A histidine in a loop of the target, a DUF2277 domain-containing protein, was the landmark of this site: three residues of our starting nanobody gathered around it. Every structure and every effect on binding that follows was inferred by computation, and none was observed in an experiment.

The target sequence: MCRNIKTLFNFEPEATEDEIHASALQFVRKLSGFNKPSQANEAAFDRAVAEVAEAARKLLTSLHTHAPARDREAEAEKAKERSRLRFG

The starting nanobody: QVQLVESGGGLVQAGGSLRLSCAASGSSIKDSAVGWYRQAPGKQREVVATSSGDGDTLYADSVKGRFTISRDNDKNTVDLQMNNLKPEDTADYYCRARLYIGGGGIRSYWGQGTQVTVSS

Predicted complex (target, then binder):
């Protein structure tokens, strides 16, 4: 399971810029092993985050479905309940 | 700002045809999912037909073989050709586009609707 990268497609309201960027950042952190890049790798790291975010944005705007959109607030409450049961 | 304007609705006899058109302005629909939805009185809005950013299409089972969605990225339009219309196709028809707006993220935009009435 890829912790901290959540499904963004088919929610109401739609995915925000911050959500898309956060997902891209988590992906790049996971692959690189850097939580925060060194100064020597900062340019490569930042470029990778931007490129992954752009790819994610294109994916999310291009997809379509017959399924009704999921309620973001209701899904957030489900996630909090799962976290509470796991850690609580 | 972003606007979607539907046209082409009206009254038609069963078995007839109509072509709905949706003109988008304020942003390009290129590479974005676009589609047509409908809402009959007393019912929930339902999907009729959609076109993915790559041009793949999906249709509700009730309209397959009778309706055709098409897009023209150069004209920034999405059309719905409706053939062999039935009284149950009577509804308000809405255009939707899922567009990326920099700084604000992805948003769904809806037109104001165009009425289609199919008489028996």
């Amino acid at each position: 399971m890829c912790r901290n990268i959540k499904t963004l497609f088919n929610f109401e309201p739609e995915a925000t810029e911050d959500e898309i960027h956060a997902s891209a950042l988590q992906f790049v952190r996971k692959l690189s092993g850097f939580n925060k890049p060194s100064q020597a790798n900062e340019a490569a790291f930042d470029r990778a985050v931007a490129e992954v975010a752009e790819a994610a944005r294109k994916l999310l705007t291009s997809l379509h479905t017959h399924a009704p959109a999921r309620d973001r607030e209701a899904e957030a409450e489900k996630a909090k309940e799962r976290s509470r049961l796991r850690f609580g | 700002q972003v606007q979607l304007v539907e046209s082409g609705g009206g009254l038609v006899q069963a078995g007839g045809s109509l072509r709905l058109s949706c003109a988008a302005s304020g942003s390009s629909i290129k590479d974005s999912a676009v589609g047509w939805y409908r809402q009959a009185p007393g019912k929930q809005r339902e999907v009729v037909a959609t076109s993915s950013g790559d041009g793949d299409t999906l249709y509700a089972d009730s309209v397959k073989g009778r309706f055709t969605i098409s897009r023209d990225n150069d004209k920034n339009t999405v059309d719905l050709q409706m053939n062999n219309l039935k009284p149950e196709d009577t509804a308000d028809y809405y255009c939707r586009a899922r567009l990326y707006i920099g700084g604000g993220g992805i948003r769904s935009y809806w037109g104001q609707g165009t009425q289609v009435t199919v008489s028996s």

Residues were numbered sequentially along each chain, without an antibody scheme, which made that histidine H64. The binder's CDR2 loop met it with T50, S52 and L58, while framework residue V47 rested against target H66. Nearby, binder A33 and G53 formed backbone-to-backbone hydrogen bonds with target T61 and S62, respectively.

CDR3 covered the rest of the site. Its R96 and R98 formed salt bridges with target E14, its Y100 reached target E17 and R57, and its I106 lay against target E14, I20, L60 and T61. A script chose the substitutions, and each variant was built on and compared with the best design so far, which we'll call the baseline.

## Variant 1: positions 53 and 58

We began in CDR2 with G53->V/L58->V. Binder G53 had a backbone hydrogen bond to target S62, and L58 lay across target H64, T65 and H66.

The modelled interface deteriorated sharply, and the nanobody could not be placed reliably. Valine branches close to the backbone, so it may have crowded position 53 or lacked leucine's reach at 58. The pair could not tell us which.

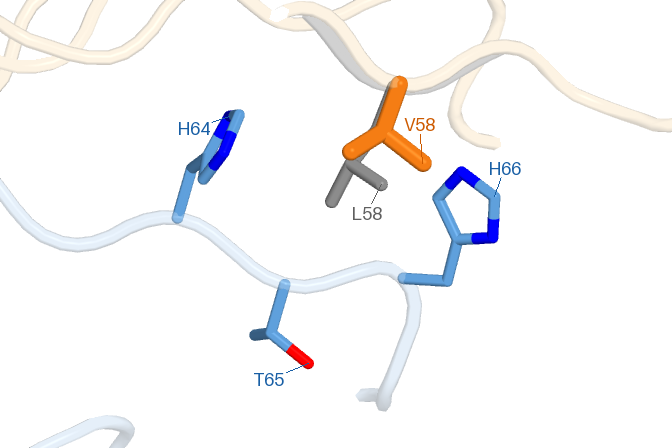
L58->V overlaid on the earlier pose, with the old side chain in gray, the new one in orange and target H64, T65 and H66 in blue. Dashes in these pictures mark polar contacts in a single prediction; the description keeps to bonds found in a majority of the models.

## Variant 2: position 53

G53->E changed only the glycine bonded to the backbone of target S62.

This was expected to reduce affinity greatly, and no dependable binding arrangement emerged. Glycine fits tight spaces and adopts backbone angles that other residues resist, and either property might have mattered here.

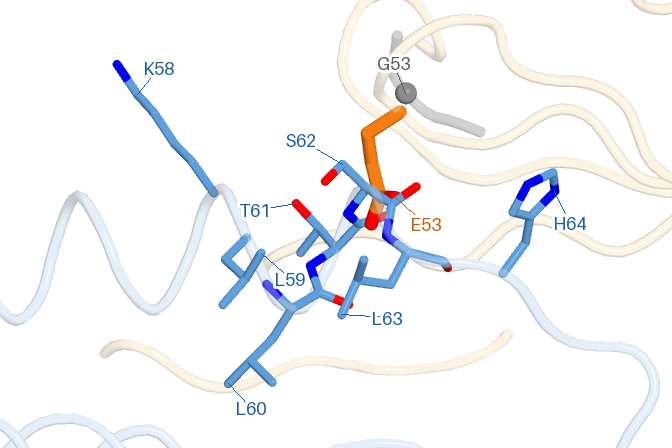
G53->E overlaid on the earlier pose, beside target residues K58 through H64.

## Variant 3: positions 99 and 100

Over in CDR3 came L99->E/Y100->L. Binder L99 only grazed target T61, whereas Y100 hydrogen-bonded to target E17 and leaned against both E17 and R57.

The result was a severe deterioration of the modelled interface, with no trustworthy placement. Leucine lacks tyrosine's hydroxyl, and glutamate put a charge where a nonpolar residue had been. Either could have contributed.

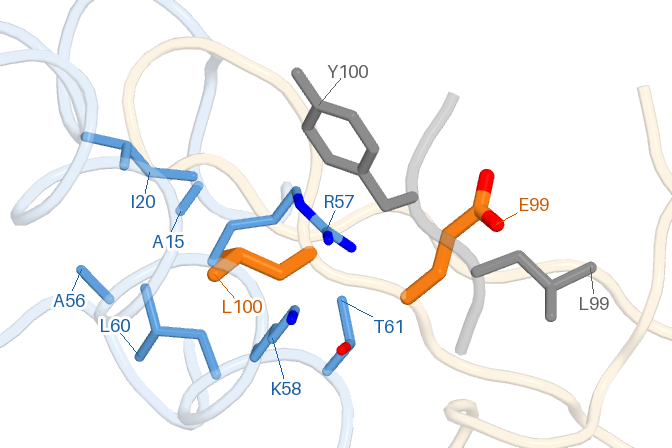
L99->E/Y100->L overlaid on the earlier pose, near target I20, R57, L60 and T61.

## Variant 4: position 53

G53->L put a hydrophobic side chain on the residue whose backbone met target S62.

The modelled interface deteriorated badly, leaving the binding geometry unresolved. Since charged and nonpolar replacements fared alike, the likelier problem was space or backbone shape.

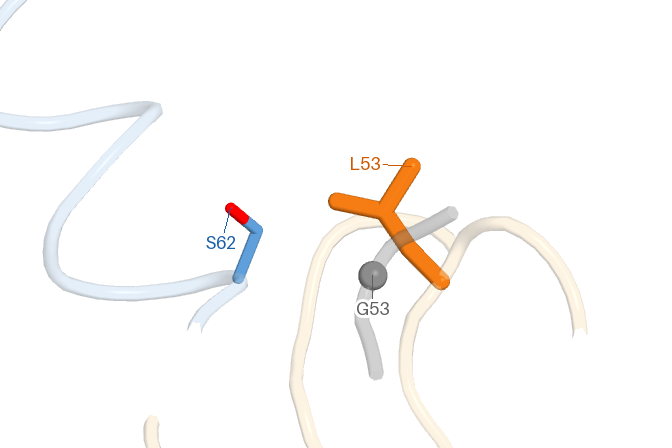
G53->L next to target S62.

## Variant 5: position 57

T57->G removed a CDR2 side chain at a position that only brushed target H64.

The modelled interface improved, and this variant became the baseline. G57 itself stayed peripheral, but binder T50 now hydrogen-bonded to and rested against target H66, and the backbone bond to H66 passed from binder Y59 to L58. Two packing contacts went, binder R98 with target F9 and binder Y100 with target E17. Glycine's flexibility may have let CDR2 settle better around the histidines.

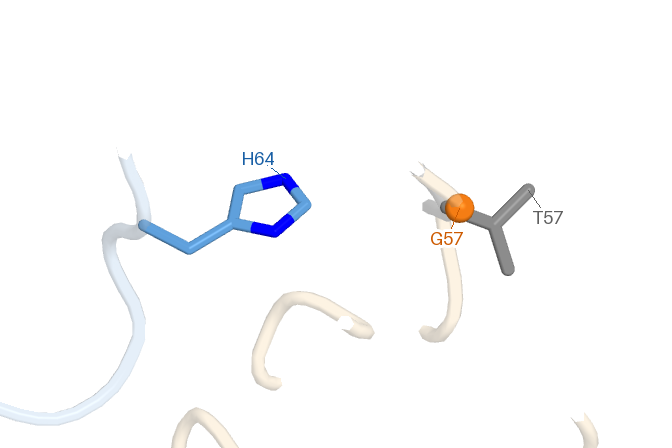
T57->G near target H64.

## Variant 6: position 50

With G57 carried forward, T50->V altered the threonine that touched and hydrogen-bonded to both target H64 and H66.

A large reduction in affinity was expected, and the model found no convincing way to seat the binder. Valine has nearly threonine's shape, with a methyl in place of the hydroxyl, so the missing hydrogen bonds were the probable cause.

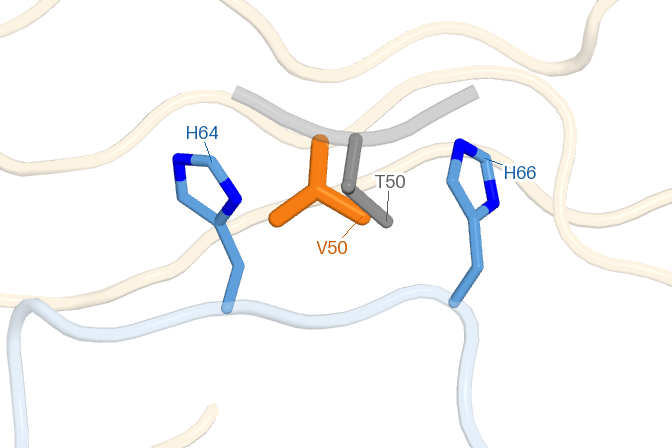
T50->V with target H64 and H66.

## Variant 7: position 59

Y59->N exchanged an aromatic ring for a small amide, at a residue now in only marginal contact with target H66.

The modelled interface deteriorated. N59 kept the same faint contact, so the contacts offered no explanation. Perhaps tyrosine helped support the nanobody's own structure.

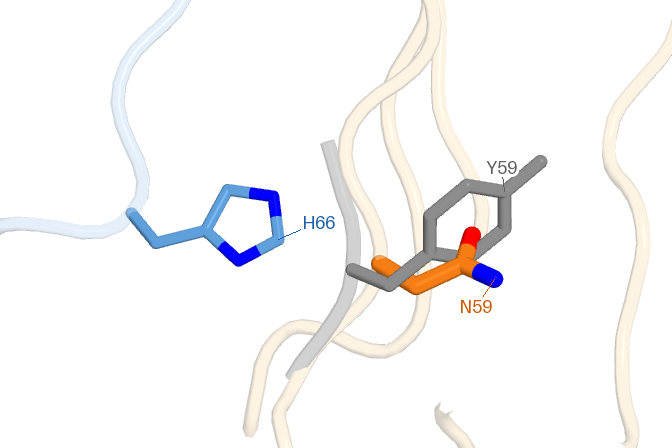
Y59->N beside target H66.

## Variant 8: positions 57 and 100

G57->N/Y100->N placed an asparagine in each of two loops. Binder G57 skimmed target H64, while Y100 bonded to target E17 and lay against R57.

Together they were expected to reduce affinity substantially. N57 still skimmed H64 and N100 still met R57, but the E17 bond disappeared, as did the links to target H66 that binder T50 and L58 had gained in variant 5. Both loops may have paid a price, in proportions we could not separate.

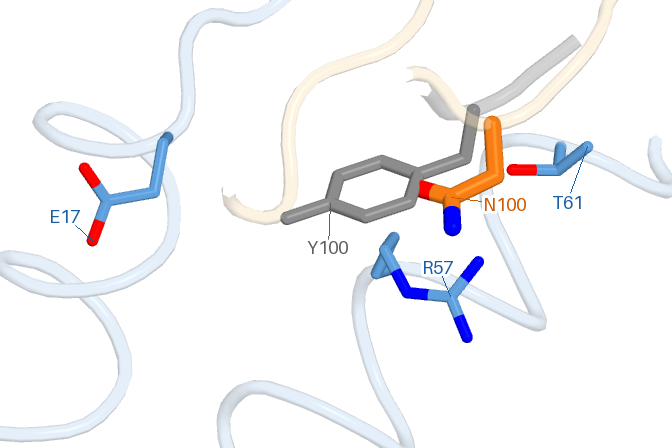
Y100->N among target E17, R57 and T61.

## Variant 9: position 52

S52->N enlarged a residue that sat against target H64 and shared a backbone hydrogen bond with it.

The modelled interface was essentially unchanged, and the baseline kept its serine. N52 made both contacts too, plausibly because a bond involving backbone could survive a swap between small polar residues.

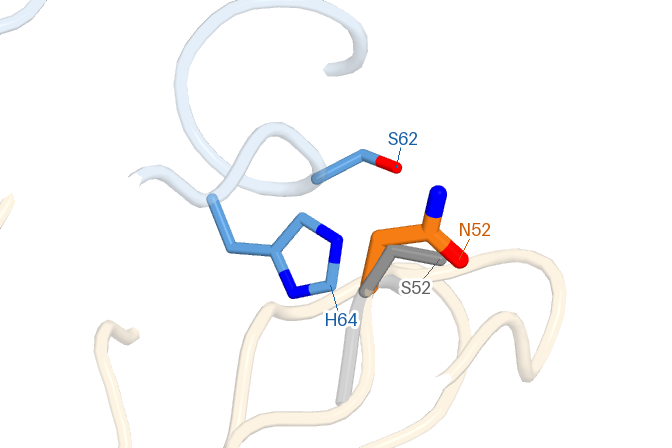
S52->N with target S62 and H64.

## Variant 10: position 100

Y100->R brought a positive charge to the binder position that bonded to target E17 and rested on R57.

The substitution was expected to reduce affinity. R100 formed a salt bridge with target E54, but gave up the E17 bond and lay against the equally positive R57. Elsewhere, binder R98 regained target F9, and the contacts with target H66 reverted to their starting pattern. Repulsion and lost bonds probably outweighed the new bridge.

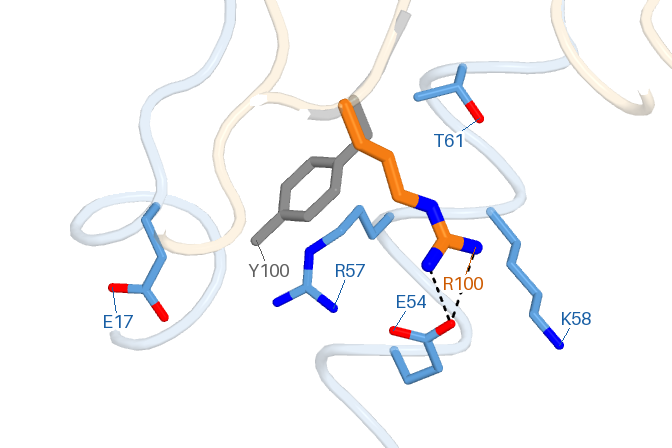
Y100->R amid target E17, E54, R57, K58 and T61.

## Variant 11: position 58

L58->N introduced a polar side chain of similar size. The leucine had spanned target H64, T65 and H66, with a backbone hydrogen bond to H66.

Here the modelled interface deteriorated drastically, and no reliable complex was predicted. Histidine rings offer flat faces as well as polar edges, and those faces may have needed leucine's nonpolar cover.

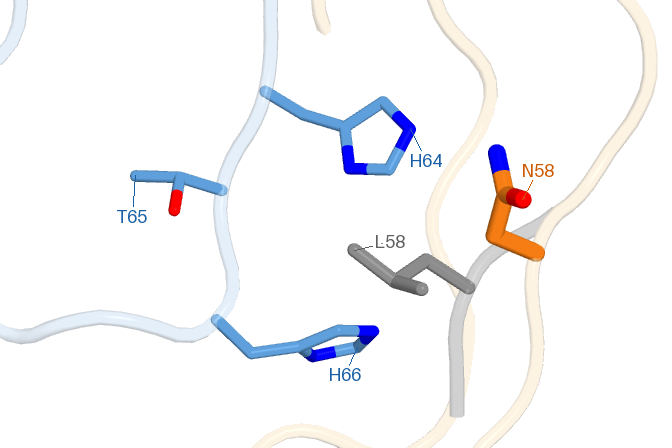
L58->N alongside target H64, T65 and H66.

## Variant 12: position 105

G105->D added an acid to CDR3, where glycine had lightly touched target A15 and E17.

Expected affinity stayed about level, so the substitution was not kept. D105 lay against target T16 and hydrogen-bonded to the backbone of E17, while binder G103 lost its own bond to E17. The gain and the loss may have cancelled.

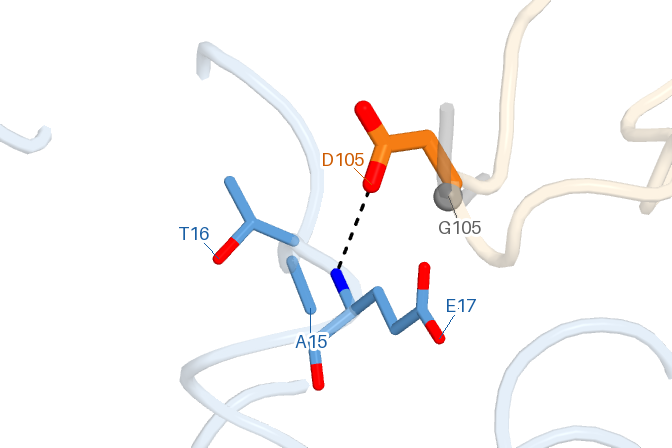
G105->D by target A15, T16 and E17.

## Variant 13: positions 31 and 98

D31->E/R98->K preserved both charges. In CDR1, D31 had glancing contacts with target K58, T61 and S62. Binder R98 formed a salt bridge with target E14 and bonded to the backbones of L60 and L63.

The modelled interface held steady, and the baseline stood. E31 remained peripheral. K98 lost the salt bridge but kept both backbone bonds and packed against target E14 and T61, suggesting that this particular bridge was replaceable.

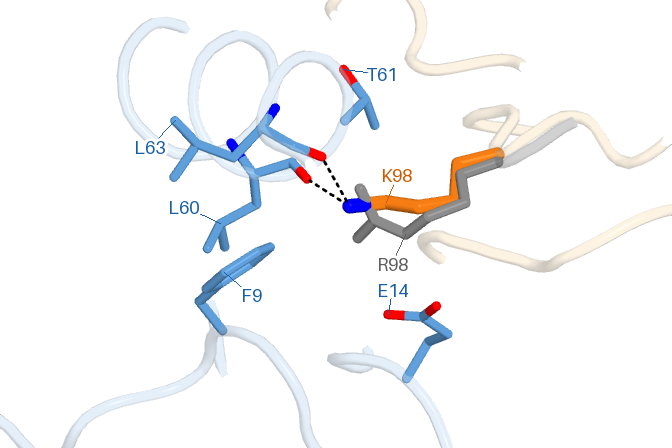
R98->K with target F9, E14, L60, T61 and L63.

## Variant 14: positions 102 and 106

Next came G102->N/I106->H. Binder G102 scarcely reached target E17, while I106 nestled against target E14, L60 and T61.

A reduction in affinity was expected from this pair. N102 stayed marginal, whereas H106 kept isoleucine's partners, added target R57 and hydrogen-bonded to A15 and T61. Binder R98 gained packing against target E14, but Y100 lost its bond to target E17. A polar ring may have suited this partly hydrophobic patch poorly despite the extra contacts, though N102 could have shared the blame.

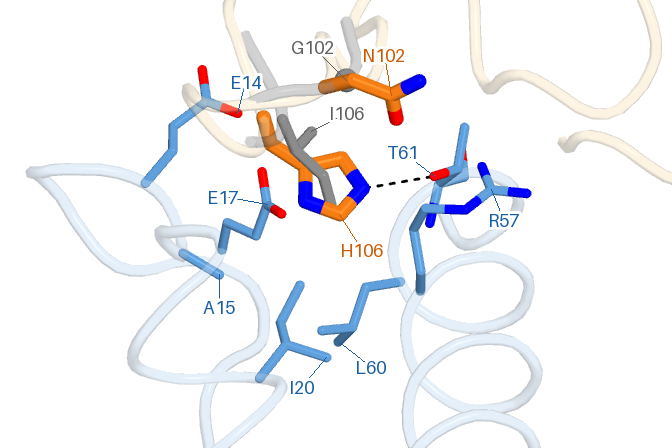
G102->N/I106->H near target E14, A15, E17, R57, L60 and T61.

## Variant 15: position 59

Y59->F removed just the hydroxyl from the tyrosine that grazed target H66.

The modelled interface deteriorated steeply, and the binder's placement became uncertain. So faint a contact could not account for that. Because asparagine had done less harm, a polar group here may have mattered within the nanobody, but this remained a guess.

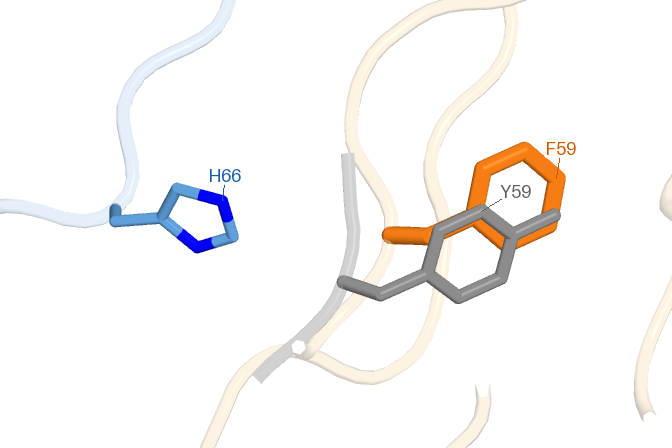
Y59->F next to target H66.

## Variant 16: position 103

G103->Y put a large ring on a CDR3 residue that had a backbone hydrogen bond to target E17.

No appreciable change in affinity was expected, and glycine stayed. Y103 only brushed E17, while binder Y100 regained its packing there, which possibly made up for the lost bond.

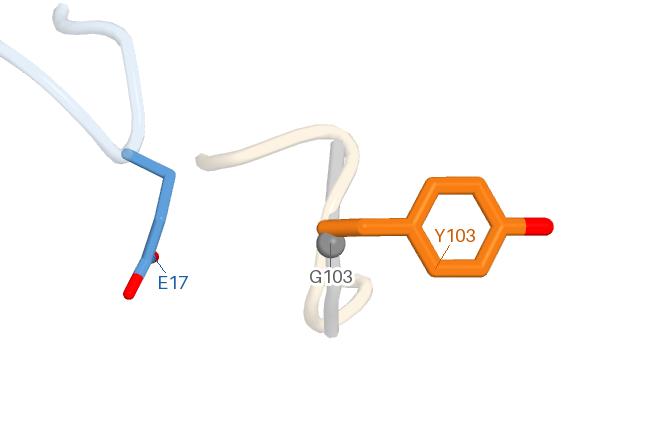
G103->Y near target E17.

## Variant 17: positions 102 and 104

G102->R/G104->R replaced two CDR3 glycines, each in slight contact with target E17.

The pair was expected to enhance affinity, and both arginines joined G57 in the baseline. R104 formed a backbone-to-backbone hydrogen bond with E17, while R102 stayed at the fringe. Neither made a salt bridge. A less floppy loop or a general attraction to this acidic patch could have helped, but neither substitution was tested alone.

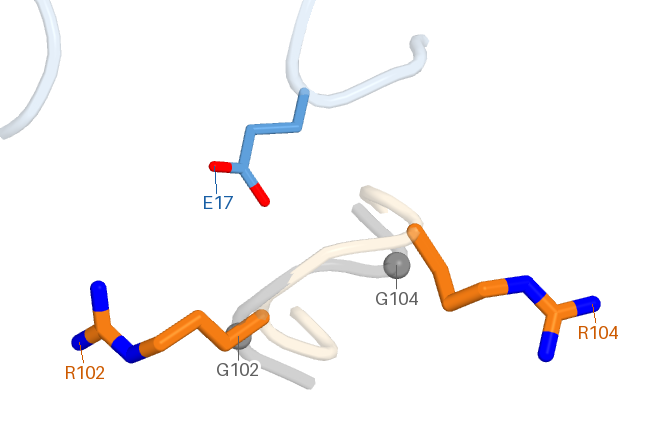
G102->R/G104->R with target E17.

## Variant 18: position 107

R107->E reversed the charge of a CDR3 residue that had no lasting contact with the target.

The modelled interface improved, and E107 was carried forward. It made no consistent contact either, but binder R98 gained a hydrogen bond to the backbone of target T61. The effect was presumably indirect, perhaps through less repulsion within an arginine-rich loop.

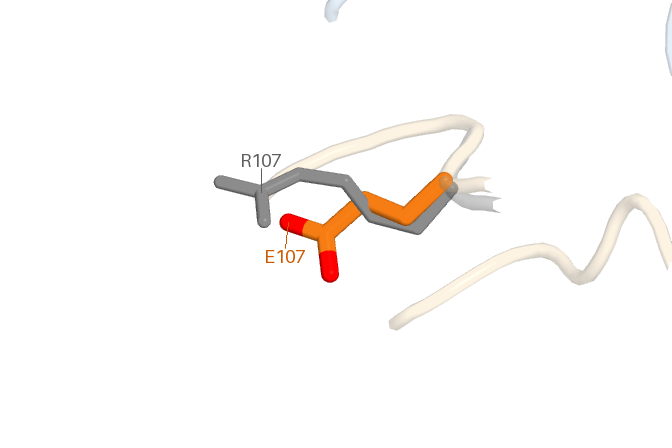
R107->E, with no target residue close enough to be drawn.

## Variant 19: positions 57 and 102

G57->T/R102->G restored two starting residues. Binder G57 had been just within reach of target H64, and R102 of target E17.

The modelled interface deteriorated, so the baseline was retained. T57 still grazed H64, and G102 had no persistent contact. Binder D54 and S108 gained hydrogen bonds to target S62 and E14, respectively, and binder L58 gained packing against H64. Those gains did not explain the decline, which may have reflected the shape of either loop.

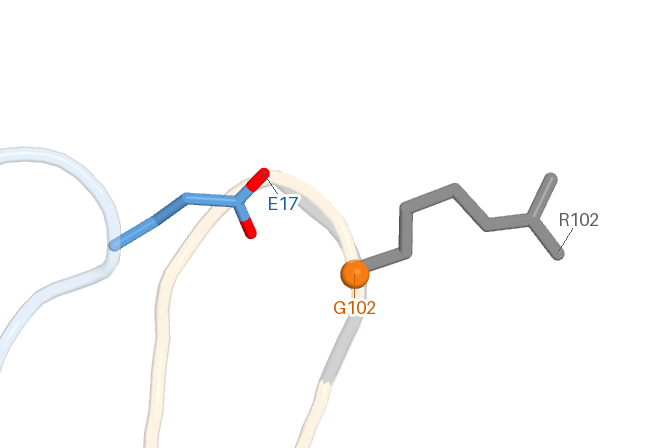
R102->G beside target E17.

## What the target wanted

The best design overall was variant 18, carrying T57->G/G102->R/G104->R/R107->E. Its modelled interface was greatly improved over the start, although confidence in that interface was only moderate.

Its sequence: QVQLVESGGGLVQAGGSLRLSCAASGSSIKDSAVGWYRQAPGKQREVVATSSGDGDGLYADSVKGRFTISRDNDKNTVDLQMNNLKPEDTADYYCRARLYIRGRGIESYWGQGTQVTVSS

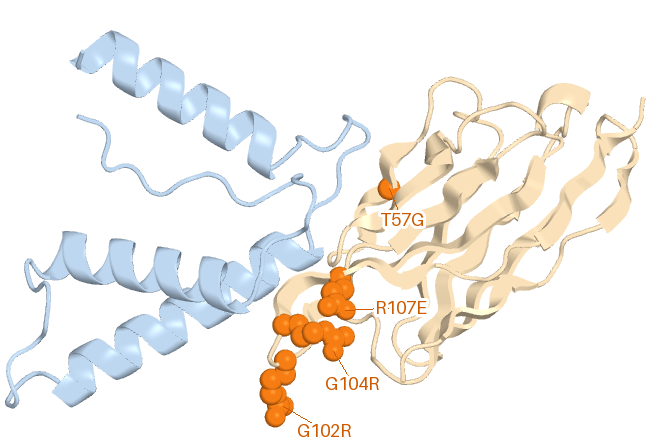
The whole final complex, with the target in pale blue, the binder in pale orange and the side chains that differ from the start as orange spheres.

So what should you take away? Around target H64 and H66, the predictions favored a small hydroxyl-bearing residue at binder position 50 and a nonpolar leucine at 58, with serine or asparagine at 52. They favored glycine at 53, against target S62, and again at 57, and they preferred tyrosine at 59 for reasons the contacts left open. Binder A33, V47 and R96 also held the interface, at target T61, H66 and E14, but were never varied.

In CDR3, the predictions supported a positive hydrogen-bond donor at 98, either arginine or lysine, facing the backbones of target L60 and L63. They favored tyrosine at 100, spanning target E17 and R57, and, less certainly, a hydrophobic residue at 106. The arginine pair at 102 and 104 and the glutamate at 107 completed the preferred loop.

The predictions argued against bulk at 53, removing the hydroxyl at 50 or 59, a polar amide at 58, and a positive charge at 100 beside target R57. Every retained substitution lay at a position that had made little or no contact, so the models favored preserving the central contacts and adjusting the loop residues around them.